# Nanobody variants against glycine cleavage system H protein

The target is glycine cleavage system H protein, a small lipoyl carrier. Its site combines strands and loops rich in acidic residues with a hydrophobic patch beside a helix.

Target sequence: MPNIRYTKDHEYIRPDPDGAVVGITDFAQSQLGDVVFVELPVIGAVLARGAEAAVVESVKAASGVNAPASGEVIEVNSALEEKPGLVNEDPNGSGWFFKLTLADPSELDALMDEEAYEAFIKTIA

Starting nanobody: QLQLVESGGGLVQAGGSMRLSCAASRNIRLDTVGWHRQAPGKQRELVAKILRGGTDYADSVKGRFTISRDNTKNTVYLQMNSLKVEDTAVYYCAASQALKSETYWGQGTQVTVSS

Predicted structure:
Amino acid sequence: MPNIRYTKDHEYIRPDPDGAVVGITDFAQSQLGDVVFVELPVIGAVLARGAEAAVVESVKAASGVNAPASGEVIEVNSALEEKPGLVNEDPNGSGWFFKLTLADPSELDALMDEEAYEAFIKTIA
Amino acid sequence: QLQLVESGGGLVQAGGSMRLSCAASRNIRLDTVGWHRQAPGKQRELVAKILRGGTDYADSVKGRFTISRDNTKNTVYLQMNSLKVEDTAVYYCAASQALKSETYWGQGTQVTVSS
Repeated sequence: MPNIRYTKDHEYIRPDPDGAVVGITDFAQSQLGDVVFVELPVIGAVLARGAEAAVVESVKAASGVNAPASGEVIEVNSALEEKPGLVNEDPNGSGWFFKLTLADPSELDALMDEEAYEAFIKTIA
Repeated sequence: QLQLVESGGGLVQAGGSMRLSCAASRNIRLDTVGWHRQAPGKQRELVAKILRGGTDYADSVKGRFTISRDNTKNTVYLQMNSLKVEDTAVYYCAASQALKSETYWGQGTQVTVSS
């Protein structure tokens, strides 16, 4: 996937024409097990890079989902409120969490590309 | 950033009770919080943990130790009953979240159980 970037905390960020889409990776959902609850950010929230934006909870664990880059939340995937299992079923597609504008697109340069992320998860799997 | 401060350790006779506290510098609602211990010459071992799905205990402490959480005080407790000399160790509090790489550790509190 061109232009998709990853954090060490297993968030992905995929630029699109009006911002960037954020979710958690397939590795992340597999580590959590069955996702039962997602708390999404408020549309209009202004997030600094690394700020907690969302919460994901499984039957056994929970984690914050941080903003991989600075920006304003412009869209959330409200389907996750009724169907949090989309995070497990299709993490890169229908399981996306929120979209934000990119206040500083250069912040993505410090994140891992797909090949670096695949190497990273092999070191911890 | 998360700072963890353990308290409540000290000297206690075998058969006695003691309660440890782990105070966190922020909300720990999402964290898995565990108590670990390290006796002299031994590896650090998990004693008890509390997470969204409930609690887990090491076999050596089941029925004697209870972990609990008070989210309004950002504090996790370890109630230790029926203490044995082999429970003597430095006790550490640790916190992490499921997808985060960072584990935060306290500096530890000494528990000494005398016969």

Numbering runs sequentially along each chain, without an antibody scheme. All complexes are modelled, so structures and outcomes are predictions rather than measurements.

Initially, binder Arg29, Arg52 and Lys100 form salt bridges with the target, while binder Leu99 rests against target Ile24, Ala28 and Leu32.

## The acidic surface and the helix patch

L30E/G53L is predicted to bind far worse than the starting design. Binder Leu30 lay against target Val55 and Ala62; Glu30 keeps the Val55 contact but sits near target Glu39 and Glu52, which probably repel it. Binder Leu53 reaches target Glu57, which loses its salt bridge to binder Arg29.

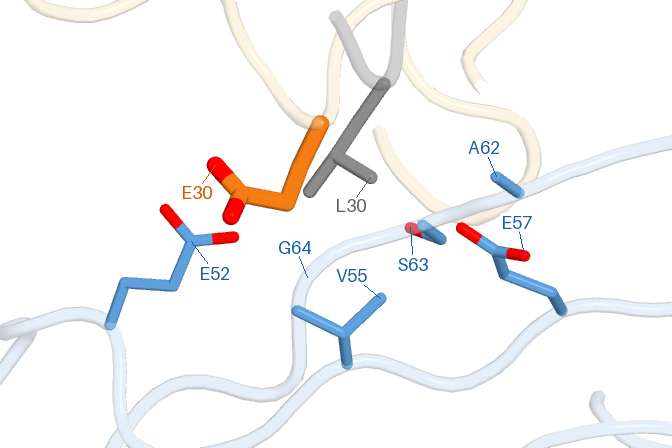
L30E near target Glu52, Val55 and Ala62, with the old side chain gray, the new one orange and target residues blue. The close-ups each come from a single predicted structure, whose polar contacts are dashed; some don't hold up in repeat predictions, and the text doesn't count them.

R52L/L99F scores level with the starting design and is not kept. Binder Leu52 still touches target Glu57 but cannot form the salt bridge. Binder Phe99 extends to target His10, Gln31 and Val56 while losing the backbone hydrogen bond to Ser63. Gains and losses may cancel.

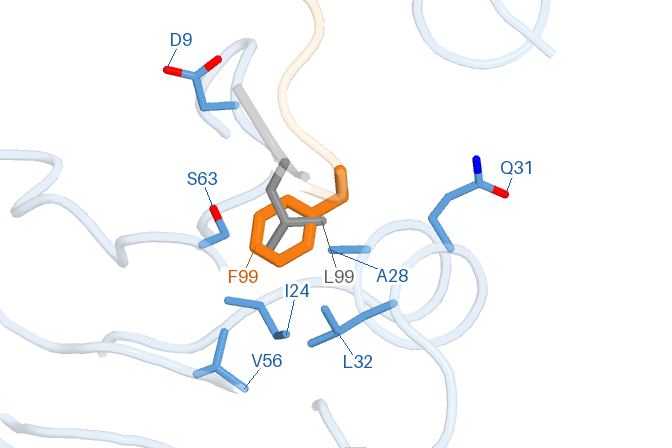
L99F near target Ile24, Ala28, Gln31 and Leu32.

K100P/S101F is expected to reduce affinity sharply, and no reliable pose emerges. Binder Lys100 formed salt bridges with target Asp9 and Glu11, and the backbone of binder Ser101 bonded to Asp9. Proline removes the charge and may distort CDR3.

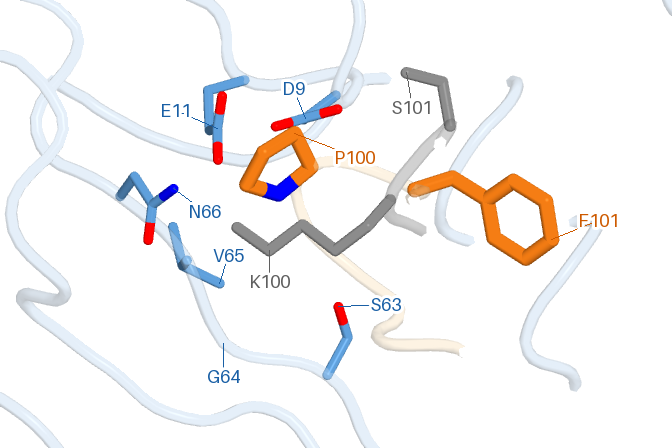
K100P/S101F, laid onto the earlier pose, near target Asp9, Glu11 and Asn66.

R52L/K100P is far inferior by the score. The variant cannot be placed with confidence, so its contacts are unknown. It lacks the charges that paired with target Glu57, Asp9 and Glu11, a plausible cost on an acidic surface.

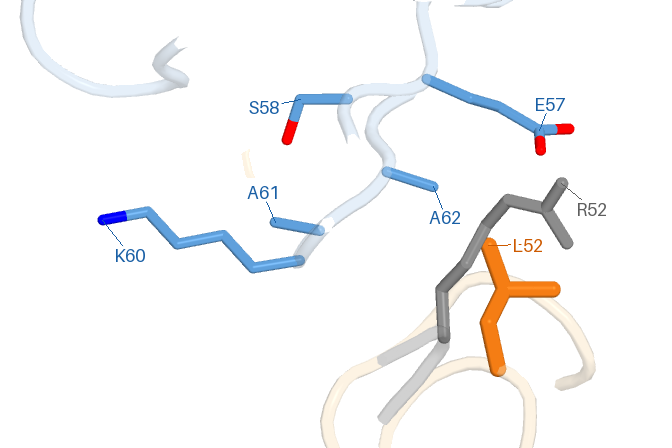
R52L, laid onto the earlier pose, near target Glu57 and Ala61.

R29F/K100R is predicted to bind about as well as the starting design, which remains the best design so far. Binder Phe29 gives up the salt bridges to target Glu39 and Glu57 and finds no lasting partner. Binder Arg100 preserves those to target Asp9 and Glu11, suggesting that either basic side chain fits there.

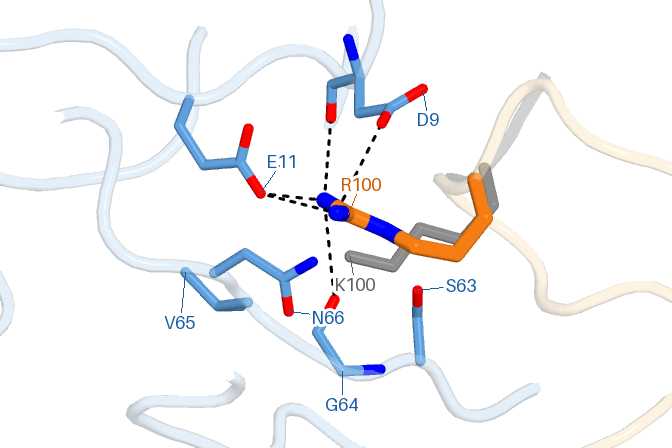
K100R near target Asp9, Glu11 and Asn66.

## Along the target's Ala61 to Gly64 strand

R29L/Q97D scores far below the starting design and yields no dependable pose. Binder Gln97 lay against target Ser63 and bonded to the Gly64 backbone. Aspartate may be too short to do so, and both swaps shift the binder's charge toward negative against an acidic site.

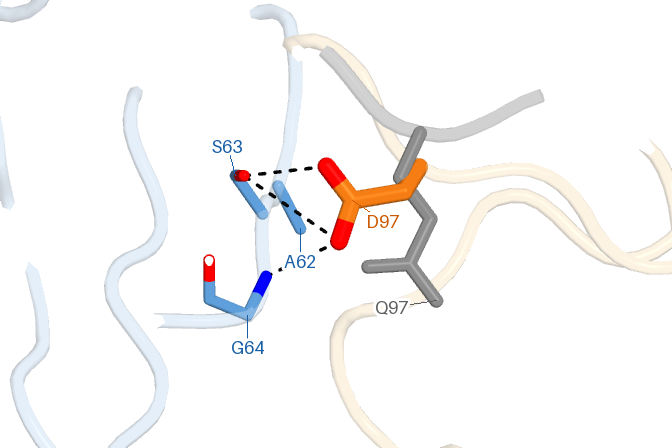
Q97D near target Ala62, Ser63 and Gly64.

L30N/G53I is predicted to bind worse. Binder Asn30 trades contact with target Ala62 for a hydrogen bond to Glu52, while binder Ile53, like the glycine before it, only grazes the target. The loss of links from binder Arg29 to target Glu57 and binder Lys100 to target Asn66 may contribute.

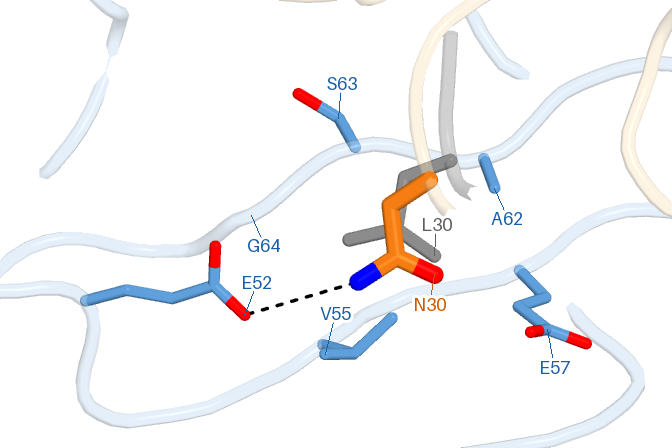
L30N near target Glu52, Val55 and Ala62.

With L51Y/A98V, expected affinity is essentially unchanged, and neither swap is kept. Binder Tyr51 leans on target Lys60, which leucine hardly reached. Binder Val98 meets target Leu32 and Ala61 but loses alanine's backbone hydrogen bond with Ala62, perhaps offsetting the added packing.

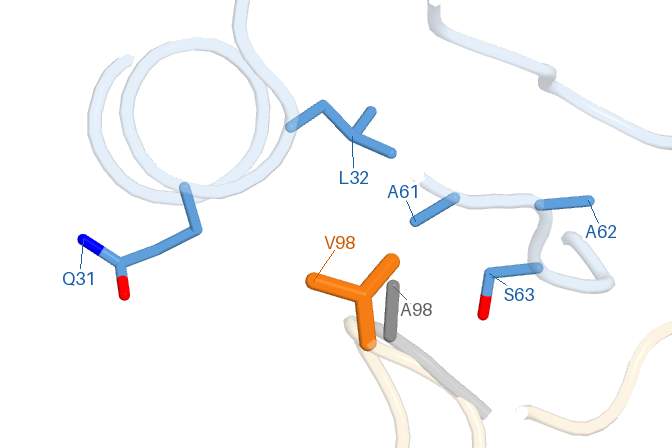
A98V near target Leu32, Ala61 and Ala62.

L30S/L51I is predicted to bind better and becomes the best design so far. Binder Ser30 retains contact with target Val55, bonds to Glu52 and pairs backbone to backbone with Ser63. Binder Ile51 now nestles against target Glu57 and Lys60 through Ala62, and the backbones of binder Arg52 and Gly53 gain bonds to Glu57. Both loops appear to seat more closely, though neither swap can be credited alone.

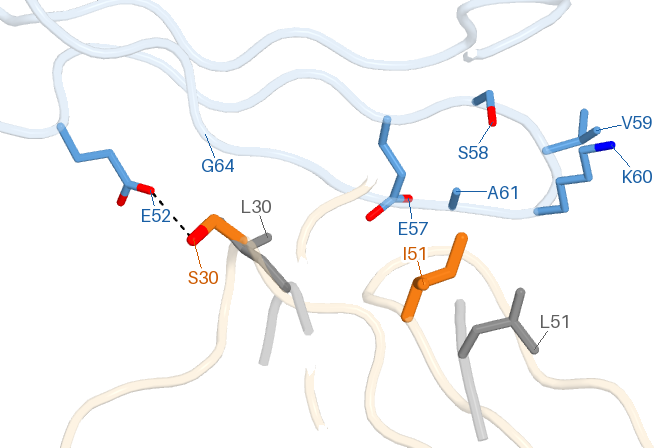
L30S/L51I near target Glu52, Glu57, Lys60 and Ala61.

R29K/T32N, made on that design, is expected to enhance affinity, and both swaps are carried forward. Binder Arg29 had salt bridges to target Glu39 and Glu52; Lys29 keeps the first and lies along Glu39 and Val55. Binder Asn32 retains threonine's hydrogen bond to the target Ala62 backbone and adds packing there. A snugger fit may explain the joint gain.

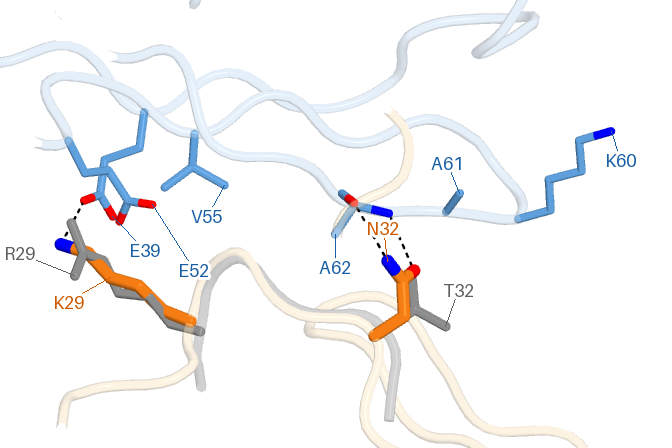
R29K/T32N near target Glu39, Val55 and Ala62.

## The helix patch and the Glu57 region

A98L/L99N scores far below the best design so far. Binder Leu98 keeps its backbone bond and adds contacts with target Gln31, Leu32 and Ala61. Binder Asn99, however, loses leucine's hold on target Ile24, Leu32 and Ser63. A polar amide probably suits this hydrophobic patch poorly.

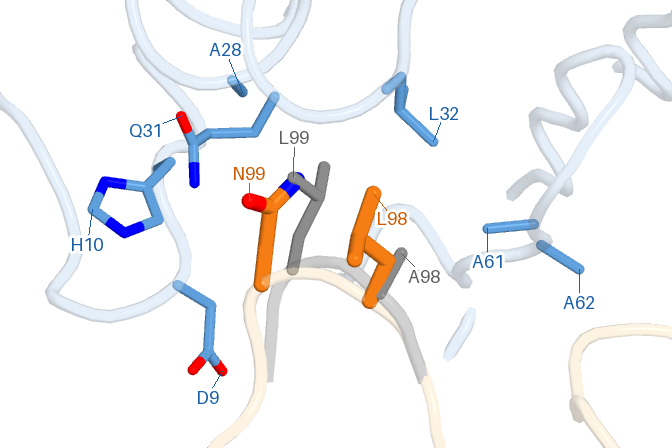
A98L/L99N near target His10, Ala28, Gln31 and Leu32.

K29R/R52L is predicted to bind much worse. Binder Arg29 keeps the salt bridge to target Glu39 without lysine's packing. Binder Leu52 loses arginine's packing against target Phe37 and Glu57 and its salt bridge, leaving only a backbone bond. Binder Ser30 also unpairs from target Ser63. R52L was tolerated alongside L99F, so its cost may depend on context.

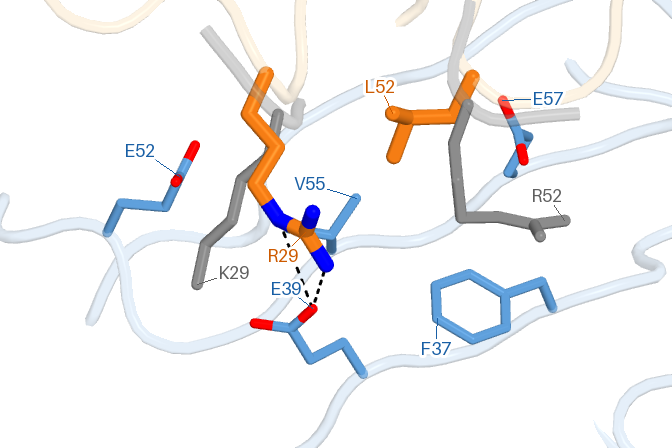
K29R/R52L near target Phe37, Glu39, Val55 and Glu57.

## The strand backbone and its flanking carboxylates

K49Q/Q97T is greatly inferior by the score, and its placement is uncertain. Binder Lys49 and Gln97 bonded to the backbone of target Lys60 and Gly64, respectively. The shorter replacements may not reach, but no trustworthy contacts confirm this.

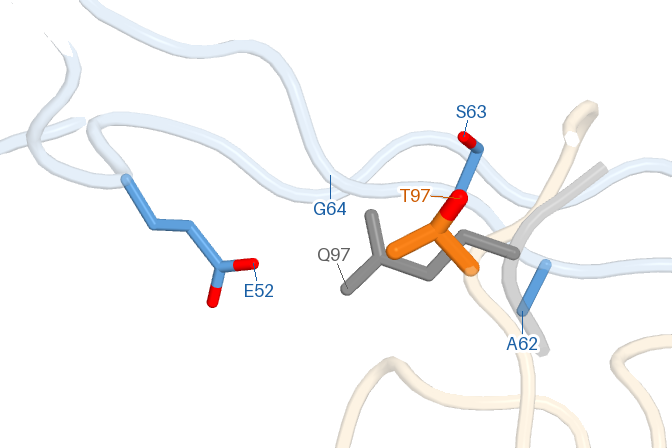
Q97T, laid onto the earlier pose, near target Ser63 and Gly64.

S30Y/A98V is expected to reduce affinity substantially. Binder Tyr30 bonds to target Glu39 in place of serine's bonds to Glu52 and Ser63. Binder Val98 and Asn32 lose their hydrogen bonds to target Ala62, and binder Lys29 loses its salt bridge. The added bulk may pry the loops off the strand.

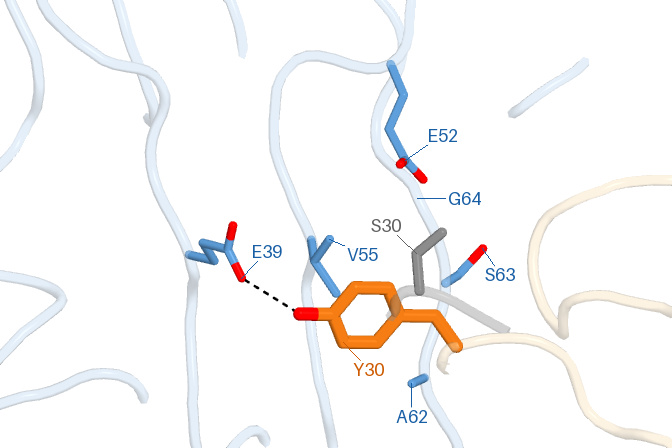
S30Y near target Glu39, Glu52, Val55 and Ser63.

R52N/K100R scores below the best design so far. Binder Arg100 adds a salt bridge to target Asp9 and a hydrogen bond to Asn66. Binder Asn52 forfeits the contact with target Phe37 and the salt bridge to Glu57, losses that seem to outweigh those gains.

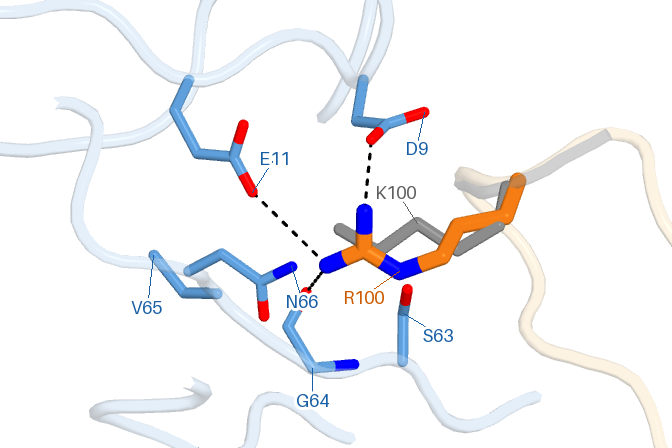
K100R near target Asp9, Glu11, Gly64 and Asn66.

G53L/K100E is predicted to bind far worse. Binder Glu100 loses lysine's salt bridge to target Glu11 and puts a negative charge beside Asp9, where repulsion is likely. Binder Leu53 gains packing against target Val36 and Glu57, but binder Arg52 loses its salt bridge and binder Lys49 its bond to target Lys60.

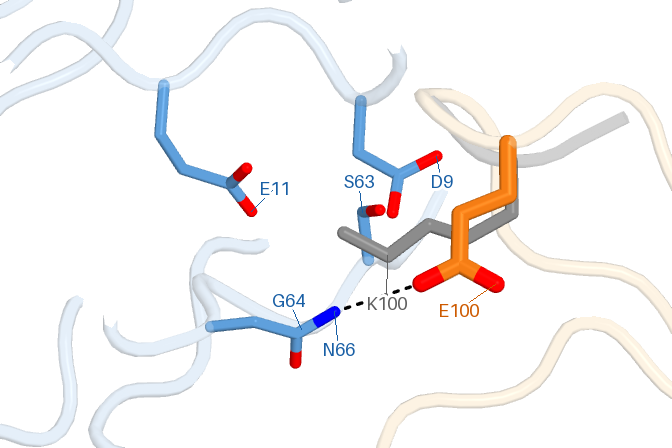
K100E near target Asp9, Glu11 and Asn66.

## The whole interface

The best design overall carries R29K/L30S/T32N/L51I. It is predicted to bind far better than the starting nanobody, with a confidently modelled interface.

Final nanobody: QLQLVESGGGLVQAGGSMRLSCAASRNIKSDNVGWHRQAPGKQRELVAKIIRGGTDYADSVKGRFTISRDNTKNTVYLQMNSLKVEDTAVYYCAASQALKSETYWGQGTQVTVSS

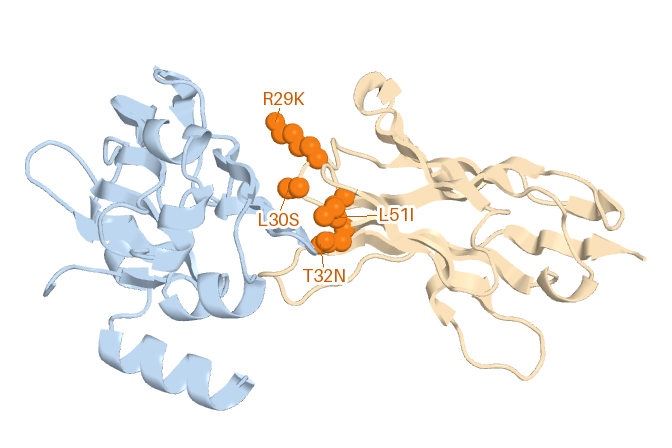
The final complex, with the target pale blue, the binder pale orange and side chains that differ from the start as orange spheres.

The predictions favor basic binder side chains facing the target's carboxylates: Lys29 at Glu39, Arg52 at Glu57, and lysine or perhaps arginine at position 100 beside Asp9 and Glu11. They also favor a hydrophobic residue at binder position 99, leucine or possibly phenylalanine, against target Ile24, Ala28 and Leu32.

Along target Lys60 to Gly64, the preferred binder pairs backbones through small Ser30 and Ala98, adds hydrogen bonds from Asn32, Lys49 and Gln97, and packs with Ile51. Variants fare worse with acidic residues at binder positions 30, 97 or 100, proline at 100, asparagine at 99, or bulky replacements at 30 or 53. Because every swap comes paired with another, these single-position preferences remain inferences.